A binder for this site on the TctD-like protein from Florideophyceae had to cover a patch of aliphatic and aromatic side chains while accommodating the charged residues around it. The structures and binding effects described here were all computed, and none was measured.

Target sequence: MCKQILLVDDDLDLAYAIKSYLSLENKKVTIVDNSRKALDLLNICLFDLVITDIMMPHMNGYELIVKIRQNMKWSNIPIICLTAKGMTQDRIKGYNLGCNAYLTKPFHPSELLSIIDSIFYNINLLKKSVDYQFSIEKELSKSTLSKNGVSNLTPREISVLKLLIRGLMNKEIASCLKLSTRNVEKYVSRLLNKTKTRNRTELAQFSWSNIMKANDGTRTRE

Starting minibinder, 63 residues: PTIPETKQLIREILTEMIMIAQANQAKPGGPAYDRGRVRRKELEVMLFEALAELERLLEAAAQ

A model of the two together, with the target as the first chain:
Amino acid sequence: MCKQILLVDDDLDLAYAIKSYLSLENKKVTIVDNSRKALDLLNICLFDLVITDIMMPHMNGYELIVKIRQNMKWSNIPIICLTAKGMTQDRIKGYNLGCNAYLTKPFHPSELLSIIDSIFYNINLLKKSVDYQFSIEKELSKSTLSKNGVSNLTPREISVLKLLIRGLMNKEIASCLKLSTRNVEKYVSRLLNKTKTRNRTELAQFSWSNIMKANDGTRTRE
Amino acid sequence: PTIPETKQLIREILTEMIMIAQANQAKPGGPAYDRGRVRRKELEVMLFEALAELERLLEAAAQ
Repeated sequence: MCKQILLVDDDLDLAYAIKSYLSLENKKVTIVDNSRKALDLLNICLFDLVITDIMMPHMNGYELIVKIRQNMKWSNIPIICLTAKGMTQDRIKGYNLGCNAYLTKPFHPSELLSIIDSIFYNINLLKKSVDYQFSIEKELSKSTLSKNGVSNLTPREISVLKLLIRGLMNKEIASCLKLSTRNVEKYVSRLLNKTKTRNRTELAQFSWSNIMKANDGTRTRE
Repeated sequence: PTIPETKQLIREILTEMIMIAQANQAKPGGPAYDRGRVRRKELEVMLFEALAELERLLEAAAQ
């Protein structure tokens, strides 16, 4: 799948050369020359990554980062700052506002490419973790139990376990299942008892390990 | 030339264009800026030729 990149830079000579360089590496780059156009495109197109300069008239790159991070639809899109503002305080500000990488001009384009590829590699690792959580939900829905797994879980106990393995806190589980936090605590206690685990961390590790064994044979969580 | 060799040439041309654009942004005007603009135009011609060659090679490989 070709990655979609939004490049925000008013230096069009540089921007087109970057676009051409990244195209050799199967990245599709859309160029805009200001932050307003960037926000307009984010509303109508899906992008996998944003590269933005900081020094732009009217709405600067810091303001653009803030607007991207405040919007729930875009808040997790990776952002690379690519800018002549290279002082330590400029870089710290960029990271505090939520950029994922900060690259000062002049840069070599191979460095930019390496940062882009690293970001996408890490996103893919997180996607694999979500896919494992989905596999856990599928195994639990089928009531598939290992030799040493739990038996006789009620449908409500399974529902609580699925959300607990996904990392939801008891308050969040209660909201999802329309239960009180106290009722969720009771279901967690029952799960601990049935799995012979002492706390929710051990419960999650136990359930994760059994699913990893079922899916992979020899892998352990550790 | 092979497809990988042509891609590498294109990479090198584009790298030099990127470095010139950044230098010109930092110090507009003067003899270095003017030399950079002349070199950029030379690189644009080289880029056009290398891209045309890559297209021919890719079409030949698809046959």

The binder's first helix supplied most of the starting contacts, and its second reached the acidic edge of the site. Each mutant was made from the running best and compared with it, and mutations were carried forward only where stated.

## Mutant 1: position 18

I to F at position 18 replaced a first-helix residue nestled among target L14, A17, I18, Y21, F107 and P109. The mutation was predicted to weaken binding. The complex could no longer be modelled with confidence, perhaps because a rigid ring did not fit where the branched isoleucine had.

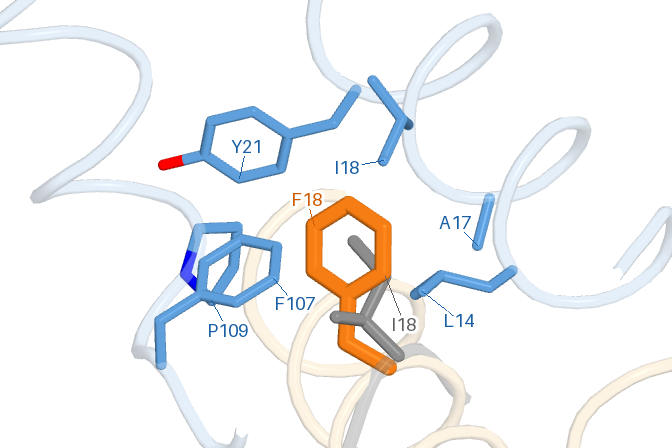
I to F at position 18, with the old side chain gray, the new one orange, and target L14, A17, I18, Y21, F107 and P109 blue. Only one of the repeated predictions is pictured each time, with dashes for its possible hydrogen bonds; the description keeps to bonds found in a majority of the models.

## Mutant 2: position 51

L to E at position 51 put a charge on the second helix, where leucine had no consistent target contact. Binding was predicted to strengthen greatly, and this became the running best. Glutamate made no consistent contact in this model either, so the contacts did not explain the gain.

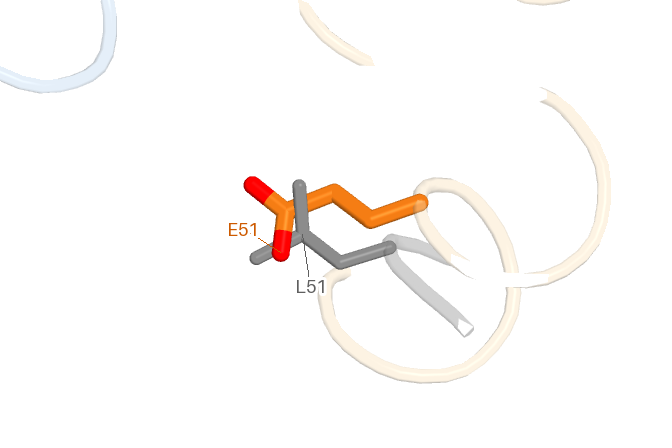
L to E at position 51, with no target residue near enough to draw.

## Mutant 3: position 22

Q to Y at position 22 changed a first-helix residue that lay against target L14, P106 and F107 and hydrogen-bonded to the F107 backbone. The prediction was weaker binding. Tyrosine kept these interactions and reached target K105, but binder I18 lost target Y21 and F107. The ring may have unsettled the central packing, outweighing contacts gained elsewhere.

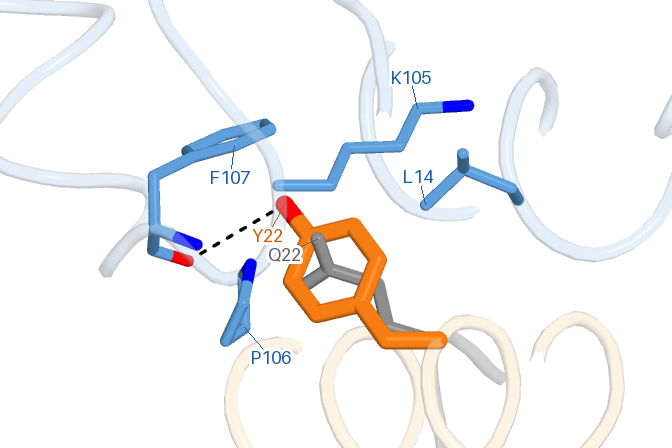
Q to Y at position 22, with target L14, K105, P106 and F107.

## Mutant 4: position 19

M to L at position 19 altered a first-helix residue that only grazed target F107, H108 and P109. Predicted binding was essentially unchanged. Leucine brushed F107 alone, suggesting a peripheral role for either side chain.

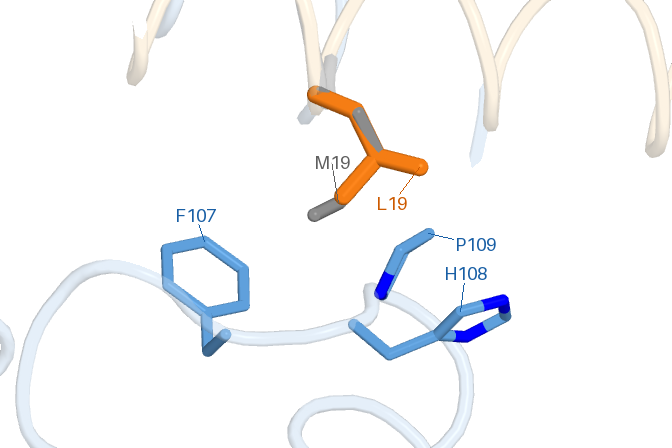
M to L at position 19, beside target F107, H108 and P109.

## Mutant 5: position 14

L to A at position 14 shortened a first-helix side chain resting on target S20 and Y21. This was predicted to strengthen binding and was carried forward with E51. Alanine touched both residues too, so a methyl group may have been enough where the helix ran close to the target.

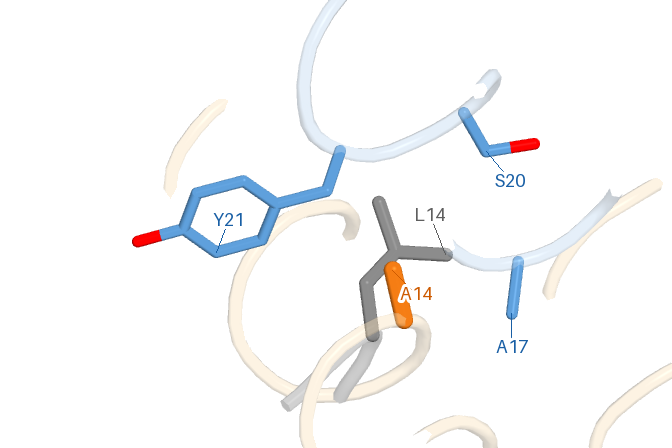
L to A at position 14, with target A17, S20 and Y21.

## Mutant 6: position 44

E to K at position 44 reversed a second-helix negative charge close to the similarly charged target D13. Binding was predicted to stay about the same. Lysine formed a salt bridge with D13 and contacts appeared elsewhere, but binder A21 lost target D13 and binder Q22 lost target L14. The gains and losses may have cancelled.

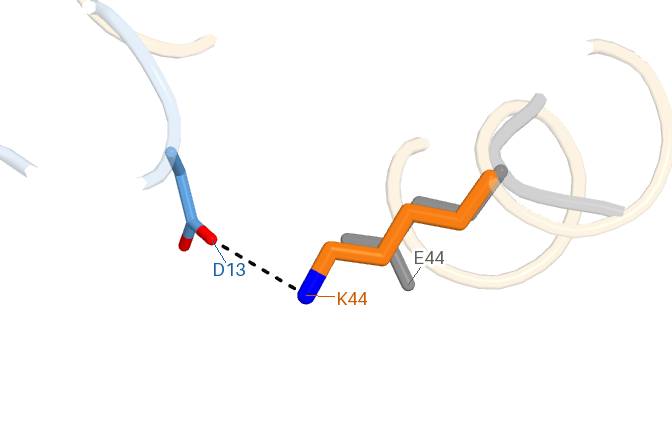
E to K at position 44, near target D13.

## Mutant 7: position 58

L to E at position 58 replaced another second-helix leucine without a lasting target contact. It made little difference to predicted binding. Glutamate found no partner either, consistent with a position outside the interface.

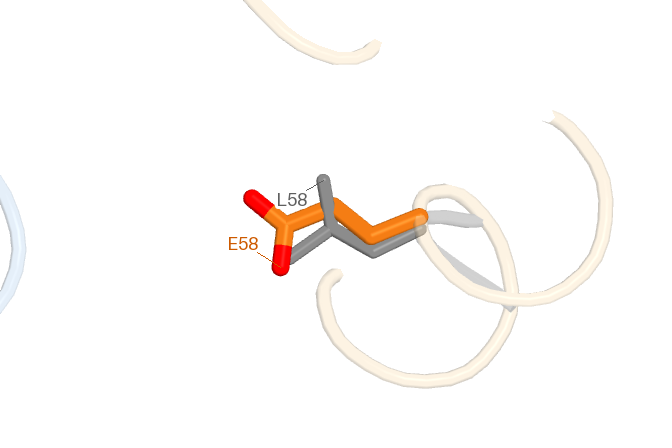
L to E at position 58, with no target residue close enough to show.

## Mutant 8: position 15

T to W at position 15 enlarged a first-helix residue seated against target H108 and P109. Binding was predicted to weaken sharply. Tryptophan retained only P109, probably because the indole was too large for the space threonine had occupied.

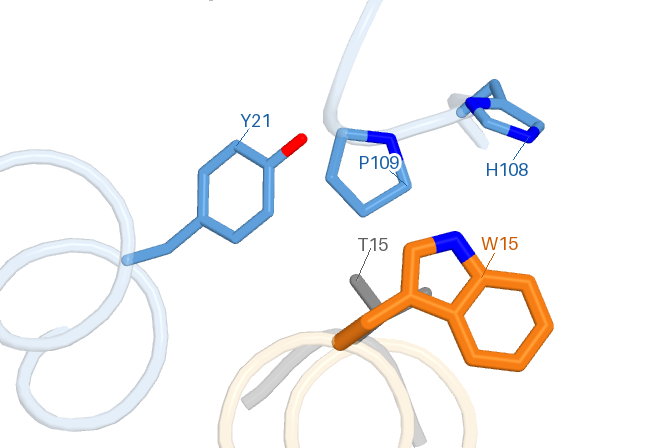
T to W at position 15, with target Y21, H108 and P109.

## Mutant 9: position 11

R to V at position 11 replaced a first-helix arginine that lay against target Y21 and formed a salt bridge with target E25. The mutant was predicted to bind more weakly. Valine touched target L24 instead, while binder K7 lost its contact there. Arginine's reach and charge probably both mattered.

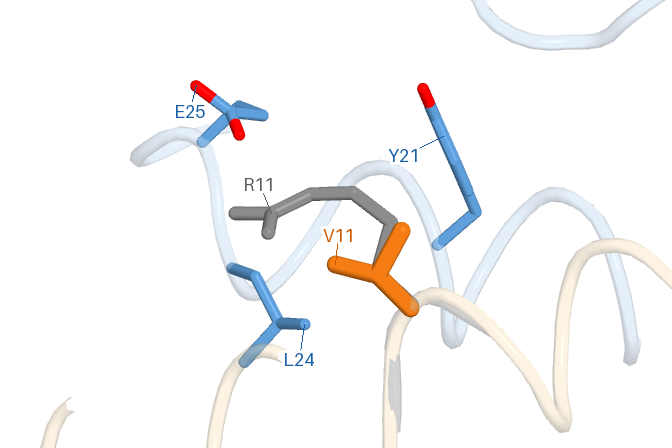
R to V at position 11, with target Y21, L24 and E25.

## Mutant 10: position 51

E to M at position 51 exchanged a glutamate that, in the running best, now hydrogen-bonded to target S20. Predicted binding weakened. The binder adopted a different pose, with methionine against target L14, P106 and F107, the former partners of binder Q22. Since leucine also trailed glutamate, a charged residue here may have discouraged competing hydrophobic contacts.

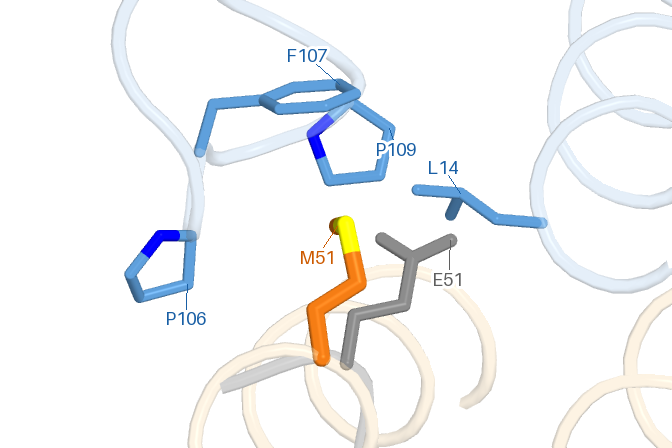
E to M at position 51, with the old binder laid onto the new pose beside target L14, P106, F107 and P109.

## Mutant 11: position 17

M to G at position 17 removed a first-helix side chain that just skimmed target A17. A large weakening of binding was predicted. Glycine had no consistent contact, and binder A21 and Q22 lost target D13 and L14 respectively, although binder Q25 gained hydrogen bonds. Glycine's flexibility may have destabilized the main binding helix.

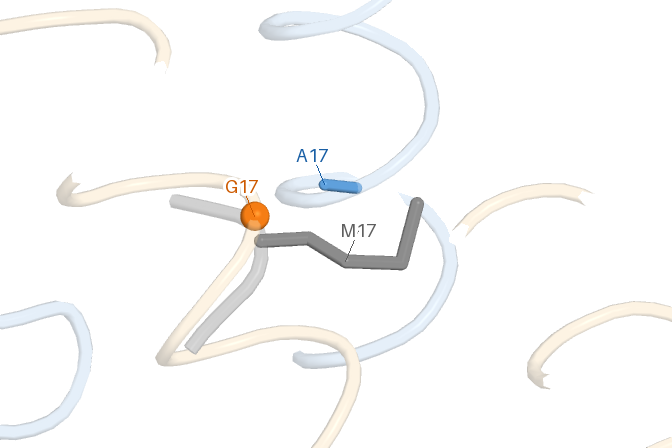
M to G at position 17, near target A17.

## Mutant 12: position 21

A to F at position 21 added a ring where the first helix met target D13 and L14. It was predicted to weaken binding. Phenylalanine kept both partners and added target A17, but binder R40 stopped packing against D13. Crowding may have cost more than the added surface gave.

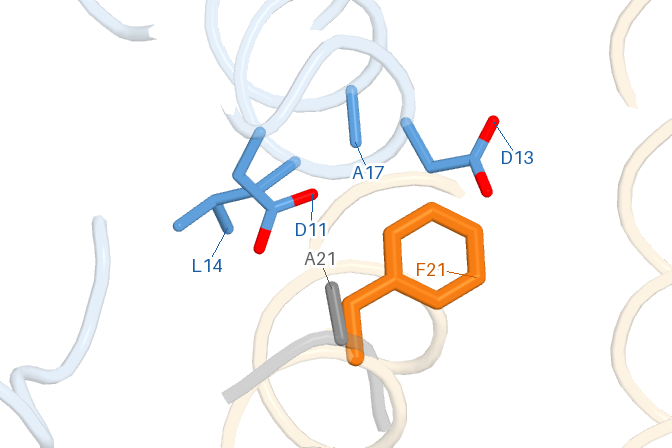
A to F at position 21, with target D11, D13, L14 and A17.

## Mutant 13: position 22

Q to W at position 22 replaced the glutamine that touched target L14, P106 and F107 and bonded to the F107 backbone. Weaker binding was predicted. Tryptophan added target K105 but lost the hydrogen bond, and binder I18 lost target F107. As with tyrosine, bulk seemed to disturb neighboring packing.

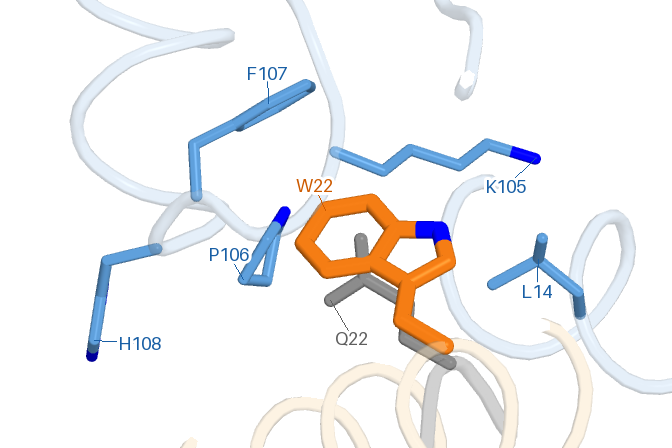
Q to W at position 22, with target L14, K105, P106, F107 and H108.

## Mutant 14: position 40

R to M at position 40 neutralized a second-helix residue that both packed against target D13 and formed a salt bridge with it. The mutation was predicted to strengthen binding and joined E51 and A14 in the running best. Methionine scarcely reached D13, and binder R37 took over the salt bridge, possibly from a better angle.

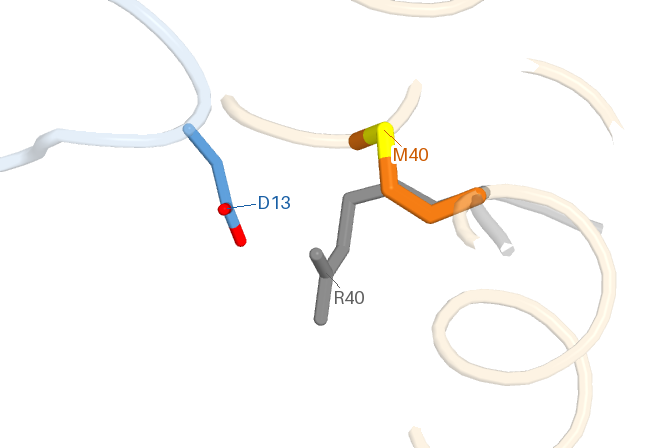
R to M at position 40, beside target D13.

## Mutant 15: position 22

Q to S at position 22 shortened the side chain spanning target L14, P106 and F107. This mutation was predicted to weaken binding. Serine touched target K105, P106 and F107, but was apparently too short to keep either L14 or the backbone hydrogen bond.

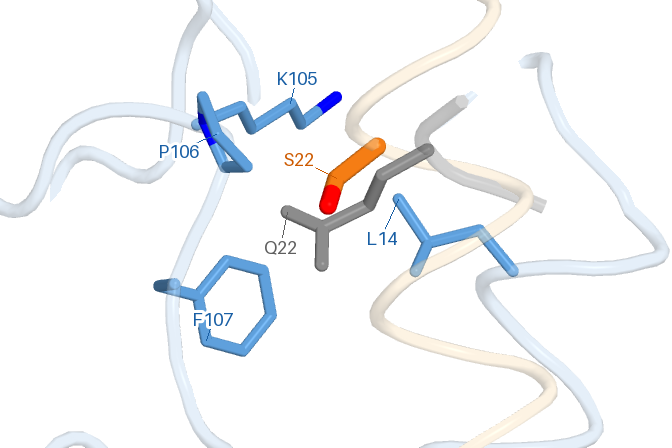
Q to S at position 22, with target L14, K105, P106 and F107.

## Mutant 16: position 37

R to K at position 37 swapped the second-helix residue now paired with target D13. Predicted binding held roughly level, and arginine stayed. Lysine preserved the salt bridge, suggesting that either positive group could serve.

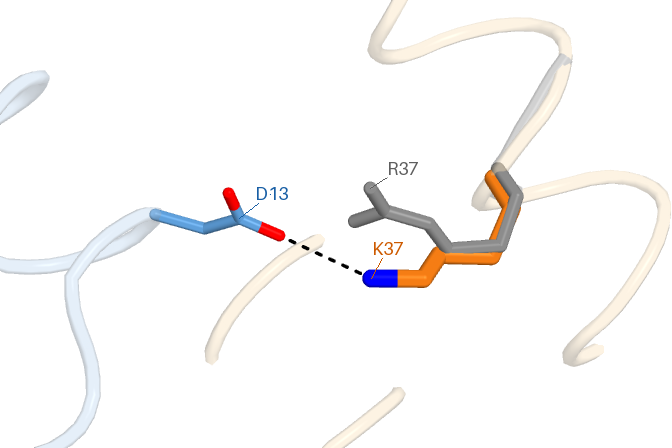
R to K at position 37, near target D13.

## The overall best

Mutant 14 was the overall best, combining L to A at position 14, R to M at position 40 and L to E at position 51. It was predicted to bind far more strongly than the start, with a confidently modelled interface.

Final sequence: PTIPETKQLIREIATEMIMIAQANQAKPGGPAYDRGRVRMKELEVMLFEAEAELERLLEAAAQ

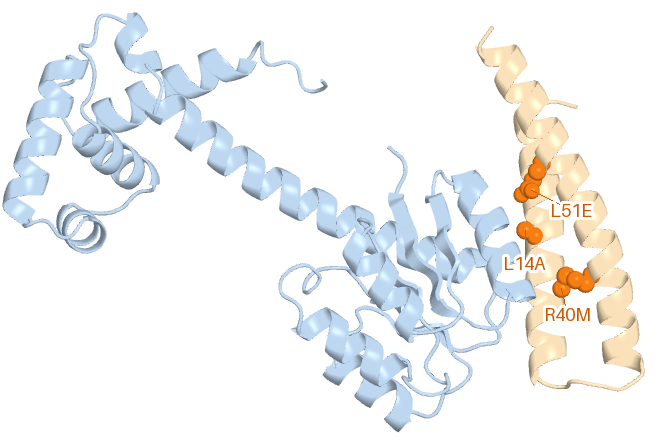
The whole final complex, with the target pale blue, the binder pale orange and side chains that differ from the start as orange spheres.

## What the predictions favored

The first helix carried the interface. The predictions favored branched, aliphatic I18 on the hydrophobic patch, compact A14, T15 and A21 around it, and long, positive R11 reaching target Y21 and E25. At binder position 22 they favored glutamine, which reached the target F107 backbone without aromatic bulk.

On the second helix, they favored glutamate at position 51 near target S20 and methionine over arginine at 40, with either arginine or lysine at 37 pairing with target D13. Binder positions 19, 44 and 58 each tolerated the one alternative tried.

The predictions disfavored the aromatic replacements tried at binder positions 15, 18, 21 and 22, shorter side chains at 11 and 22, glycine at 17, and leucine or methionine at 51. Added contacts alone were a poor guide to predicted binding, especially when neighboring residues lost theirs.